# Reading an antibody interface with a DUF2218 protein

The target is a DUF2218 domain-containing protein from Gammaproteobacteria, and the binder is an antibody Fv. All structures here are modelled, and every effect on binding comes from calculation, not experiment.

Target sequence: MKTLKAHVSTPHGERYIARLCRHFSHKIPATWEGTRGEIHFDMGTCKLEANETALLLRAEAENGENVQTVADVTGSHLERFAAGGREGEKLTVAWAP

Starting heavy and light chains: VH: DVQLQESGPSLVKPSQTLSLTCSVTGDSIARGYWSWIRKFPGNRLEYMGYVDEYGGSIYNPSLKSRISITRDTSKNQYYLDLNSVTTEDTATYYCANYDLIYWGQGTLVTVSA VL: DIVLTQSPATLSVTPGNSVSLSCRASQSISDYLHWYQQKSHESPRLLIKYASQLVSGIPSRFSGSGSGTDFTLSINSVETEDFGMYFCQQDYDWPFTFGGGTKLEIK

Computed backbone of the complex, before any changes:
């Protein structure tokens, strides 16, 4: 099991969780409730949690290539929703083991 | 600044396919989510569907068997195809981003024999 | 589908007076309710996001309130440029839907 984590400073984490999980739920299992969410990709899982100041992301997969794919897909969607969305927020999602 | 502009025919006959193009400037469509909205006579709006960052499409279930939204990133354009149209498909068609912040000017399409 | 019901359908007002427009959802949508203005021959313009948050550049005479199922757009001291259509829109659940609109017109 390989893991990548990201800490994204934002007061809008709960809104991003809802938007990301709803978007992915059209095609793959994704659930969310309040400040928590999960997205179940074919190659791995991303777990999301928000507090008042941050959005915390955890990508998990069986190997390094798959965990990086989960991180890249989740991060790019988050960055794009934030920049082009109603929050108008430029985020950079940086992943670390 | 992101700008969107619809183009296509203003008149389509029943049973034909309505085909529209949205041309986007100021951002790459490969990095965003892009939608089609229509406004019927009587001011009813419908969110028809969108294409995502990877080229996958999500459709309103009311249109699922008739609608196709596609894109061509080399032209920075995305498209609406609505097949088997009837007079009930007469509406002003808008392209817009997913969050409905940027809208095209709208194009009236009339479906009439 | 989530149905948004706007009332009244038409609201006639003399400039300078204040008005409130209603939007009701068929189920709870939390605060995922957004307000748009559309003037004749124009595209819709976002006024209020997430029920109550005024969009940058929109005059402060516009305000929004509500959560769950009942939402209100208020315009304090209507100006002549405010006449047109107002729509509420939800993005809580797919498909995203709009209200039927309220026409704001001069009395």
């Amino acid at each position: 099991m390989k893991t990548l984590k990201a800490h994204v400073s934002t007061p809008h984490g709960e809104r991003y969780i809802a938007r990301l999980c709803r978007h992915f739920s059209h095609k793959i299992p994704a659930t969310w409730e309040g400040t928590r969410g999960e997205i179940h990709f074919d190659m791995g899982t991303c777990k999301l949690e928000a507090n008042e100041t941050a959005l915390l992301l955890r990508a998990e997969a069986e190997n390094g290539e798959n965990v990086q794919t989960v991180a890249d897909v989740t991060g790019s969607h988050l960055e794009r929703f934030a920049a082009g969305g109603r929050e108008g927020e430029k985020l950079t999602v940086a992943w670390a083991p | 600044d992101v700008q969107l502009q619809e183009s296509g025919p203003s008149l389509v006959k029943p049973s034909q396919t309505l085909s529209l193009t949205c041309s986007v400037t100021g951002d790459s469509i490969a990095r965003g989510y892009w939608s089609w909205i229509r406004k019927f006579p009587g001011n009813r709006l419908e969110y028809m569907g969108y294409v995502d960052e990877y080229g996958g499409s999500i459709y309103n279930p009311s249109l699922k068997s008739r609608i196709s939204i596609t894109r061509d990133t080399s032209k920075n354009q995305y498209y609406l195809d609505l097949n088997s149209v009837t007079t009930e498909d007469t509406a002003t068609y808008y392209c817009a981003n997913y969050d409905l912040i940027y809208w095209g000017q709208g194009t009236l399409v009339t479906v009439s024999a | 589908d989530i149905v948004l019901t706007q009332s009244p359908a038409t609201l006639s007002v003399t400039p300078g007076n204040s008005v409130s427009l209603s939007c009701r959802a068929s189920q709870s949508i939390s605060d995922y309710l957004h307000w748009y203005q559309q003037k004749s021959h124009e595209s819709p313009r976002l006024l209020i996001k997430y029920a109550s948050q005024l969009v940058s550049g929109i005059p402060s005479r516009f305000s929004g309130s509500g959560s769950g199922t009942d939402f209100t757009l208020s315009i304090n001291s209507v100006e002549t440029e405010d006449f047109g259509m107002y729509f509420c829109q939800q993005d809580y659940d797919w498909p995203f839907t709009f209200g039927g609109g309220t026409k704001l017109e001069i009395k």

Numbering is sequential along each chain, without an antibody scheme. Binder residues are marked heavy or light.

The starting design sits across a helical surface and an adjoining loop. Heavy Tyr33 lies against target His23, His77, Arg80 and Phe81, and heavy Ile58 against target His26 and Lys27. Heavy Asp99 forms salt bridges with target Arg19 and Arg86, while light Asp31 and Asp91 pair with target Arg15 and Arg86, respectively.

## Design 1: light position 50

With methionine in place of light Tyr50, is this a stronger binder than the starting design, or a weaker one?

Prediction: A much weaker one.

In CDR-L2, the tyrosine rests against target Arg15 and Arg86. Aromatic rings make good partners for arginine's flat, charged tip, and flexible methionine may be a poor substitute. The variant has no reliable pose, so its contacts are unknown.

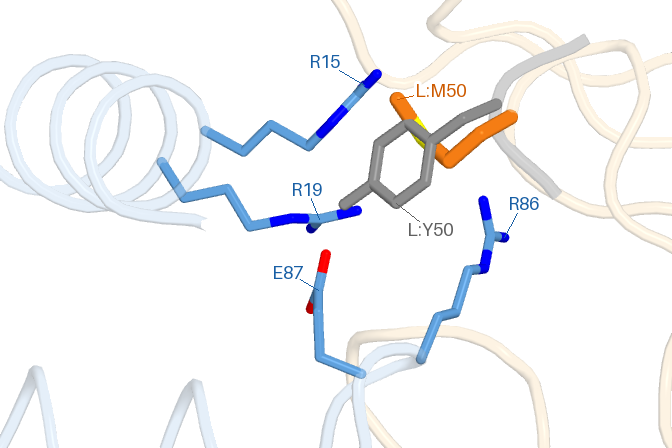
Methionine in place of light Tyr50 near target Arg15, Arg19 and Arg86, with the old side chain gray, the new one orange and target residues blue. Dashes in these pictures mark polar contacts in a single prediction; only those that persist from model to model count as bonds in the text.

## Design 2: light position 50

Can you say whether arginine in place of light Tyr50 raises binding?

Prediction: It doesn't; it lowers it sharply.

This mutation trades the ring beside target Arg15 and Arg86 for another positive charge. Repulsion is plausible, but the modelled placement is too uncertain to show it.

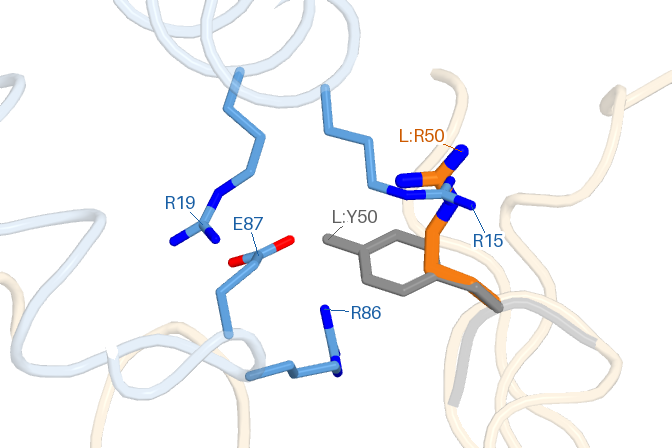
Arginine in place of light Tyr50, overlaid on the earlier pose near target Arg15, Arg19 and Arg86.

## Design 3: light position 50

Does the binder bind the target better with leucine in place of light Tyr50?

Prediction: No, far worse.

Again no dependable pose emerges. Leucine is hydrophobic but branched, so the result suggests that nonpolar bulk cannot replace a ring against target Arg15 and Arg86.

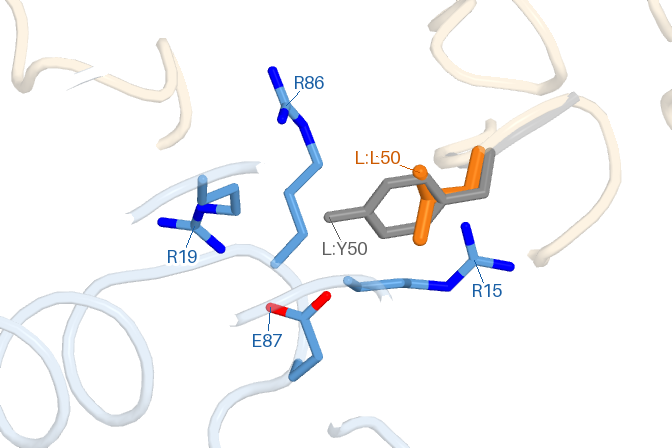
Leucine in place of light Tyr50, overlaid on the earlier pose near target Arg15, Arg19 and Arg86.

## Design 4: light position 31

What is glutamate in place of light Asp31 likely to do to binding?

Prediction: Likely diminish it.

This CDR-L1 aspartate forms a salt bridge with target Arg15. Glutamate keeps the charge but adds a carbon, so reach may matter. With the pose uncertain, the bridge's fate is unknown.

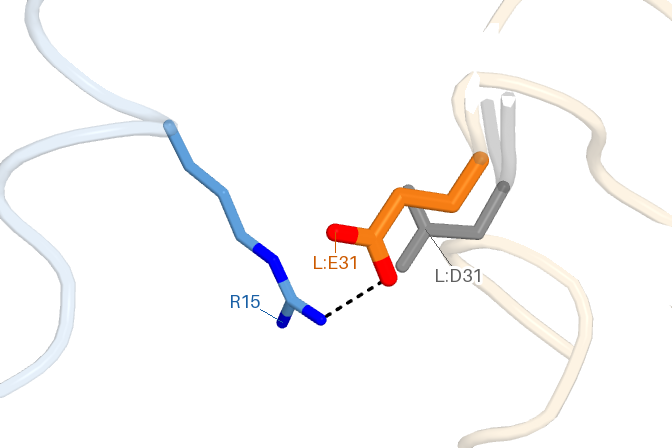
Glutamate in place of light Asp31, with target Arg15.

## Design 5: heavy position 50

Does alanine in place of heavy Tyr50 improve binding to the target?

Prediction: No, it makes binding worse.

This CDR-H2 tyrosine lies against target His23 and hydrogen-bonds to it. Alanine has neither ring nor hydroxyl and probably leaves a gap, though the variant cannot be placed confidently.

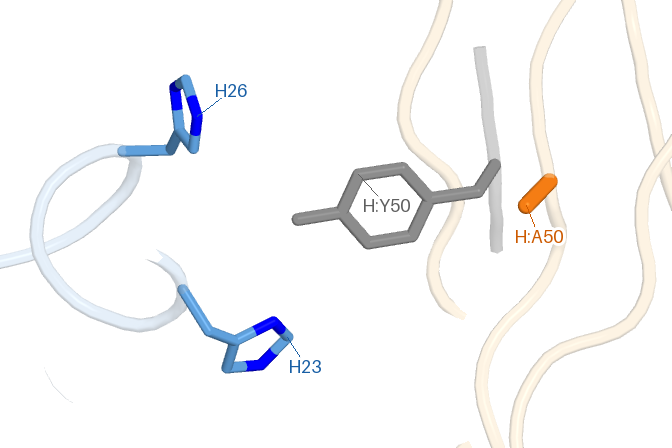
Alanine in place of heavy Tyr50, with target His23 and His26.

## Design 6: heavy position 33

Which better describes the variant with methionine in place of heavy Tyr33: a stronger binder than the best design so far, or a weaker one?

Prediction: A stronger binder.

The CDR-H1 tyrosine contacts target His23, His77, Arg80 and Phe81 and hydrogen-bonds to His77. Methionine only grazes them, and heavy Tyr50 loses its hydrogen bond to target His23.

The gains come elsewhere. Light Asp31 pairs with target Arg86, light Tyr32 meets target Arg19, and light Tyr50 meets target Gly85. Heavy Arg31 also leaves its close approach to the like-charged target Arg80. Removing the ring may let the binder settle differently. This mutation is carried forward.

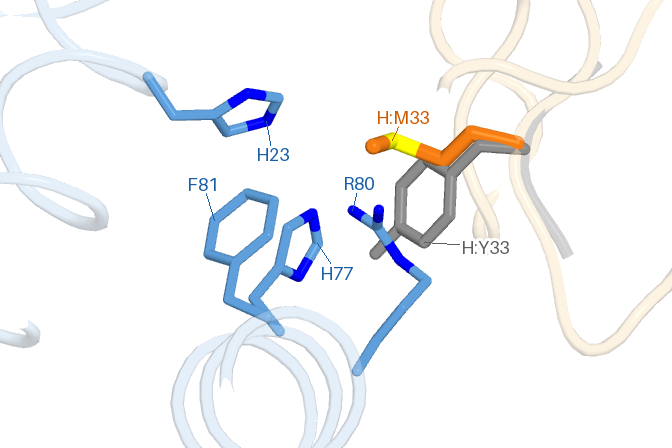
Methionine in place of heavy Tyr33, with the old binder overlaid on the new pose near target His23, His77, Arg80 and Phe81.

## Design 7: light position 30

Would you say that aspartate in place of light Ser30 raises binding?

Prediction: It does.

Neither side chain holds a lasting target contact from this CDR-L1 position, so direct contacts do not explain the gain. Elsewhere, light Asp93 now touches target Arg22 and hydrogen-bonds to target His26. Extra negative charge may suit this arginine-rich surface from a distance. The mutation stays, alongside heavy Met33.

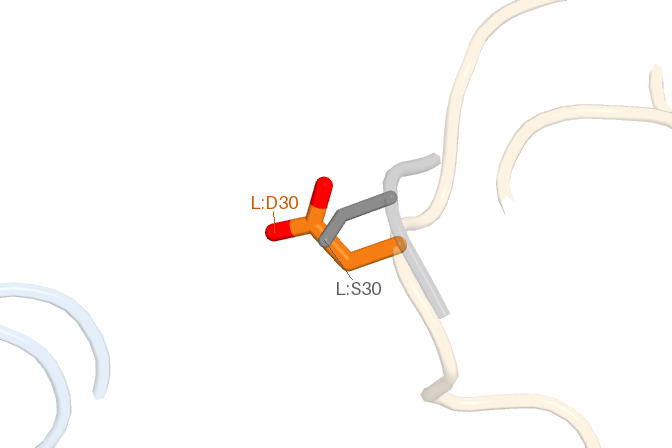
Aspartate in place of light Ser30, with no target residue near enough to draw.

## Design 8: light position 32

Does the binder bind the target better with arginine in place of light Tyr32?

Prediction: No, much worse.

The CDR-L1 ring lies against target Arg15 and Arg19. Arginine still touches Arg19 but brings a like charge close to it. Light Asp91 also loses its salt bridge and backbone hydrogen bond to that target residue, suggesting that repulsion unsettles the neighborhood.

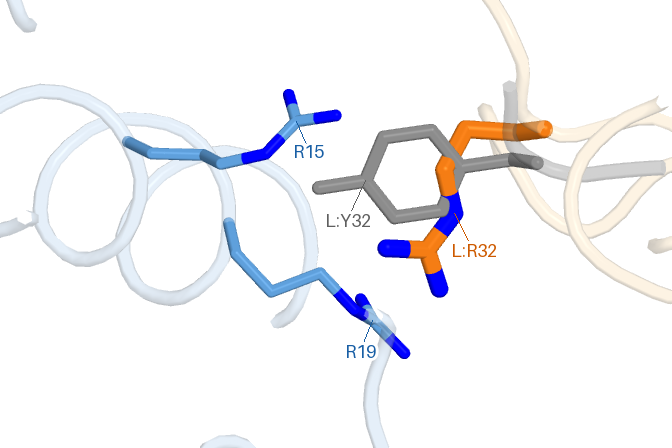
Arginine in place of light Tyr32, with target Arg15 and Arg19.

## Design 9: heavy position 31

What is lysine in place of heavy Arg31 likely to do to binding?

Prediction: Likely little or nothing.

The CDR-H1 arginine hydrogen-bonds to target Arg80 through its own backbone. Lysine preserves the charge but keeps no stable contact, which suggests that this bond contributes little. Heavy Arg31 remains.

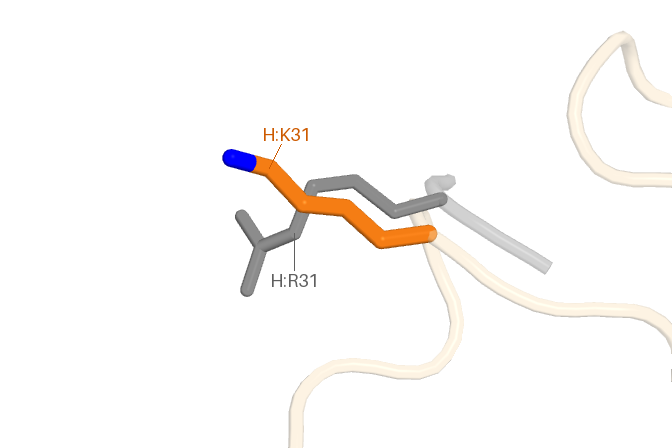
Lysine in place of heavy Arg31, with no target residue within drawing range.

## Design 10: light position 50

Does aspartate in place of light Tyr50 improve binding to the target?

Prediction: No, it makes binding far worse.

The tyrosine now lies against target Gly85 and Arg86. Aspartate forms a salt bridge with target Arg15, and touches and hydrogen-bonds to Arg86, but leaves Gly85. Meanwhile, light Tyr32 loses target Arg15, and light Lys49 comes close to the like-charged target Arg19. A salt bridge apparently cannot make up for the ring and these shifts.

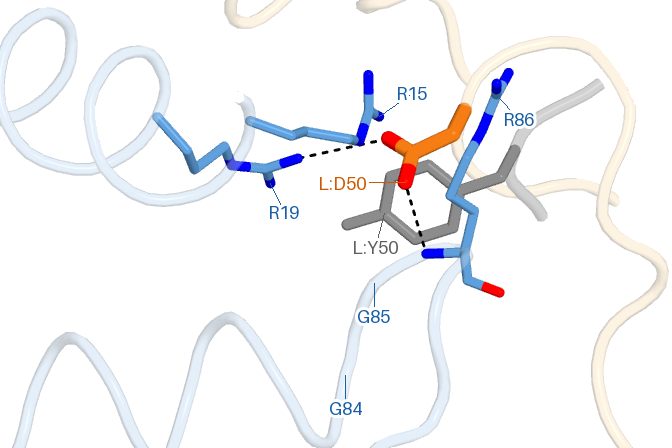
Aspartate in place of light Tyr50, with target Arg15, Arg19, Gly85 and Arg86.

## Design 11: light position 50

Which better describes the variant with alanine in place of light Tyr50: a stronger binder than the best design so far, or a weaker one?

Prediction: A weaker one.

Alanine still touches target Arg86 but no longer reaches Gly85. The loss is milder than with aspartate, perhaps because a methyl group gives up the ring's surface without adding a charge to accommodate.

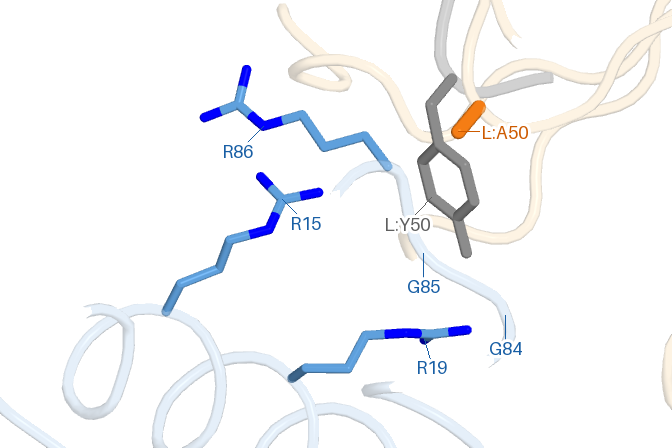
Alanine in place of light Tyr50, with target Arg15, Arg19, Gly85 and Arg86.

## Design 12: light position 52

Can you say whether aspartate in place of light Ser52 raises binding?

Prediction: It does.

This CDR-L2 serine has no consistent target contact, whereas aspartate forms a salt bridge with target Arg86. Light Tyr50 gains hydrogen bonds to target Arg19 and Arg86, and heavy Tyr54 meets target His77, although light Asp91 loses its backbone hydrogen bond to Arg19. The acid probably helps because it adds a charge pair while leaving the nearby ring in place. It joins heavy Met33 and light Asp30.

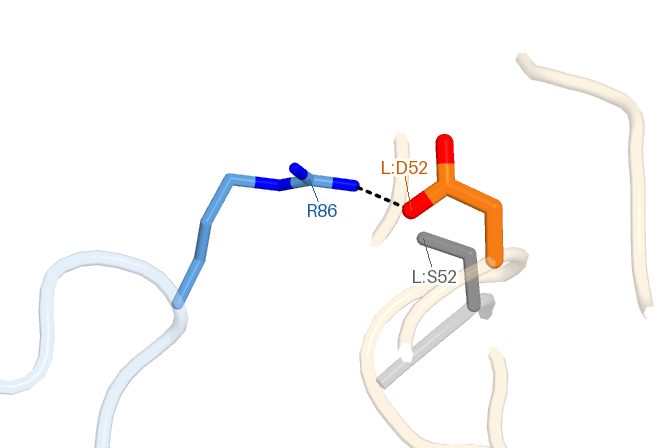
Aspartate in place of light Ser52, with target Arg86.

## Design 13: heavy position 58

Does the binder bind the target better with tyrosine in place of heavy Ile58?

Prediction: No, far worse.

The CDR-H2 isoleucine fits against target His26 and Lys27; tyrosine keeps only Lys27. Heavy Asp52 loses its salt bridge to target Lys27, and heavy Tyr54 loses target Ser76 and His77. Although heavy Met33 and Tyr50 gain contacts, the larger side chain seems to push this loop out of position.

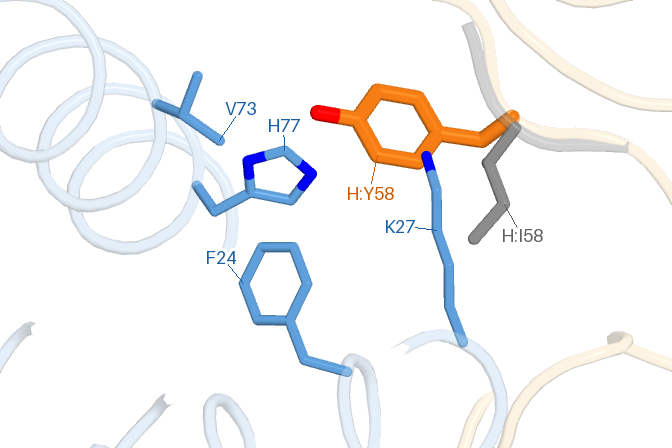
Tyrosine in place of heavy Ile58, with the old binder overlaid on the new pose near target Phe24, Lys27, Val73 and His77.

## Design 14: light position 50

What is threonine in place of light Tyr50 likely to do to binding?

Prediction: Likely diminish it.

Threonine still touches target Arg86 and hydrogen-bonds to it through its own backbone. It loses tyrosine's contact with target Gly85 and hydrogen bond to target Arg19, and light Gln53 loses its bond to the backbone of target Arg86. A short side chain presumably cannot span this site, even with a hydroxyl.

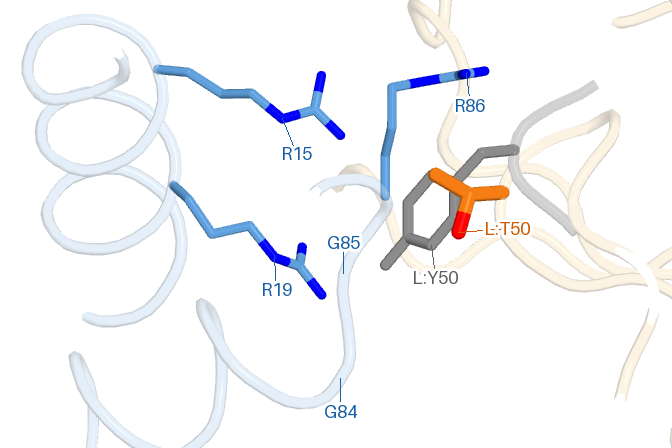
Threonine in place of light Tyr50, with target Arg15, Arg19, Gly85 and Arg86.

## Design 15: light position 94

Does histidine in place of light Trp94 improve binding to the target?

Prediction: No, it's roughly neutral.

The CDR-L3 tryptophan rests on target His26. Histidine keeps that contact and also touches and hydrogen-bonds to target His23. Several heavy-chain contacts form, but heavy Asp52 loses its salt bridge to target Lys27, and heavy Tyr54 loses target Ser76 and His77. The changes appear to cancel, and tryptophan stays.

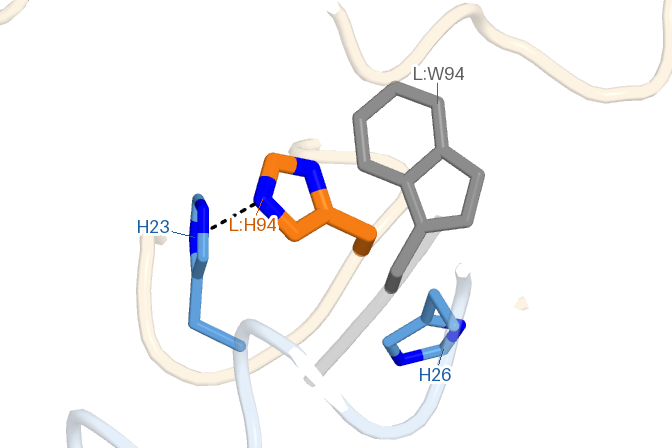
Histidine in place of light Trp94, with target His23 and His26.

## Design 16: light position 94

Which better describes the variant with arginine in place of light Trp94: a stronger binder than the best design so far, or a weaker one?

Prediction: A weaker one.

Arginine keeps the contact with target His26, reaches target His23 and hydrogen-bonds to its backbone. However, heavy Tyr54 slips from target His77, and light Asp31 no longer lies against target Arg86. This site may prefer a ring to a flexible positive side chain, though the contacts do not settle why.

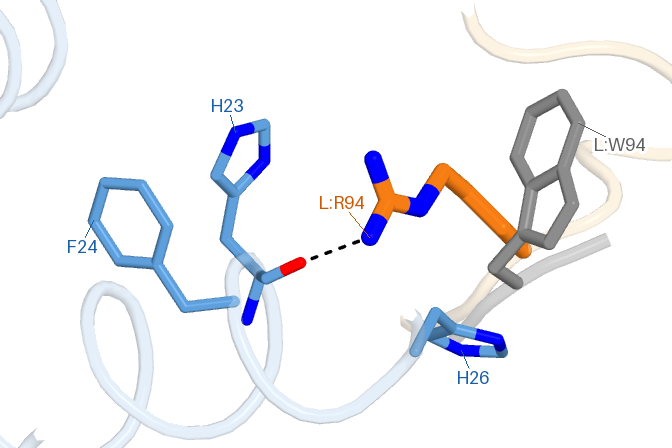
Arginine in place of light Trp94, with target His23, Phe24 and His26.

## The resulting binder

Design 12 is the best overall, carrying heavy Met33, light Asp30 and light Asp52. Its interface is modelled with confidence, and its predicted binding is far better than that of the starting design.

Final sequences: VH: DVQLQESGPSLVKPSQTLSLTCSVTGDSIARGMWSWIRKFPGNRLEYMGYVDEYGGSIYNPSLKSRISITRDTSKNQYYLDLNSVTTEDTATYYCANYDLIYWGQGTLVTVSA VL: DIVLTQSPATLSVTPGNSVSLSCRASQSIDDYLHWYQQKSHESPRLLIKYADQLVSGIPSRFSGSGSGTDFTLSINSVETEDFGMYFCQQDYDWPFTFGGGTKLEIK

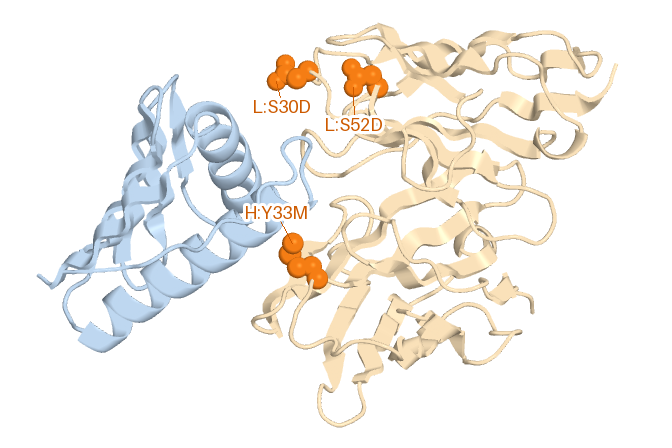
The final complex, with the target pale blue, the binder pale orange and side chains that differ from the start as orange spheres.

## What the predictions favor against this target

Around target Arg15, Arg19 and Arg86, the predictions favor tyrosines flanked by acids. Light Tyr32 and Tyr50 supply flat surfaces, while light Asp31, Asp52 and Asp91 supply salt bridges. Every replacement tried for light Tyr50 lowers predicted binding. Aspartate is preferred to glutamate at light 31, and is also favored at light 30 without direct contact.

Around target His23, His26 and Lys27, fit seems to matter most: methionine at heavy 33, tyrosine at heavy 50, compact isoleucine at heavy 58, and tryptophan or histidine at light 94. Heavy Asp52 pairs with target Lys27, and heavy Glu53 and Tyr54 engage the helix bearing target Ser76, though these positions are untested.

The predictions argue against arginine at light 32, 50 or 94, a bulky ring at heavy 58, and trading light Tyr50 for a salt bridge. They favor adding negative charge beside the existing rings, and judging each mutation by its effect on the whole interface.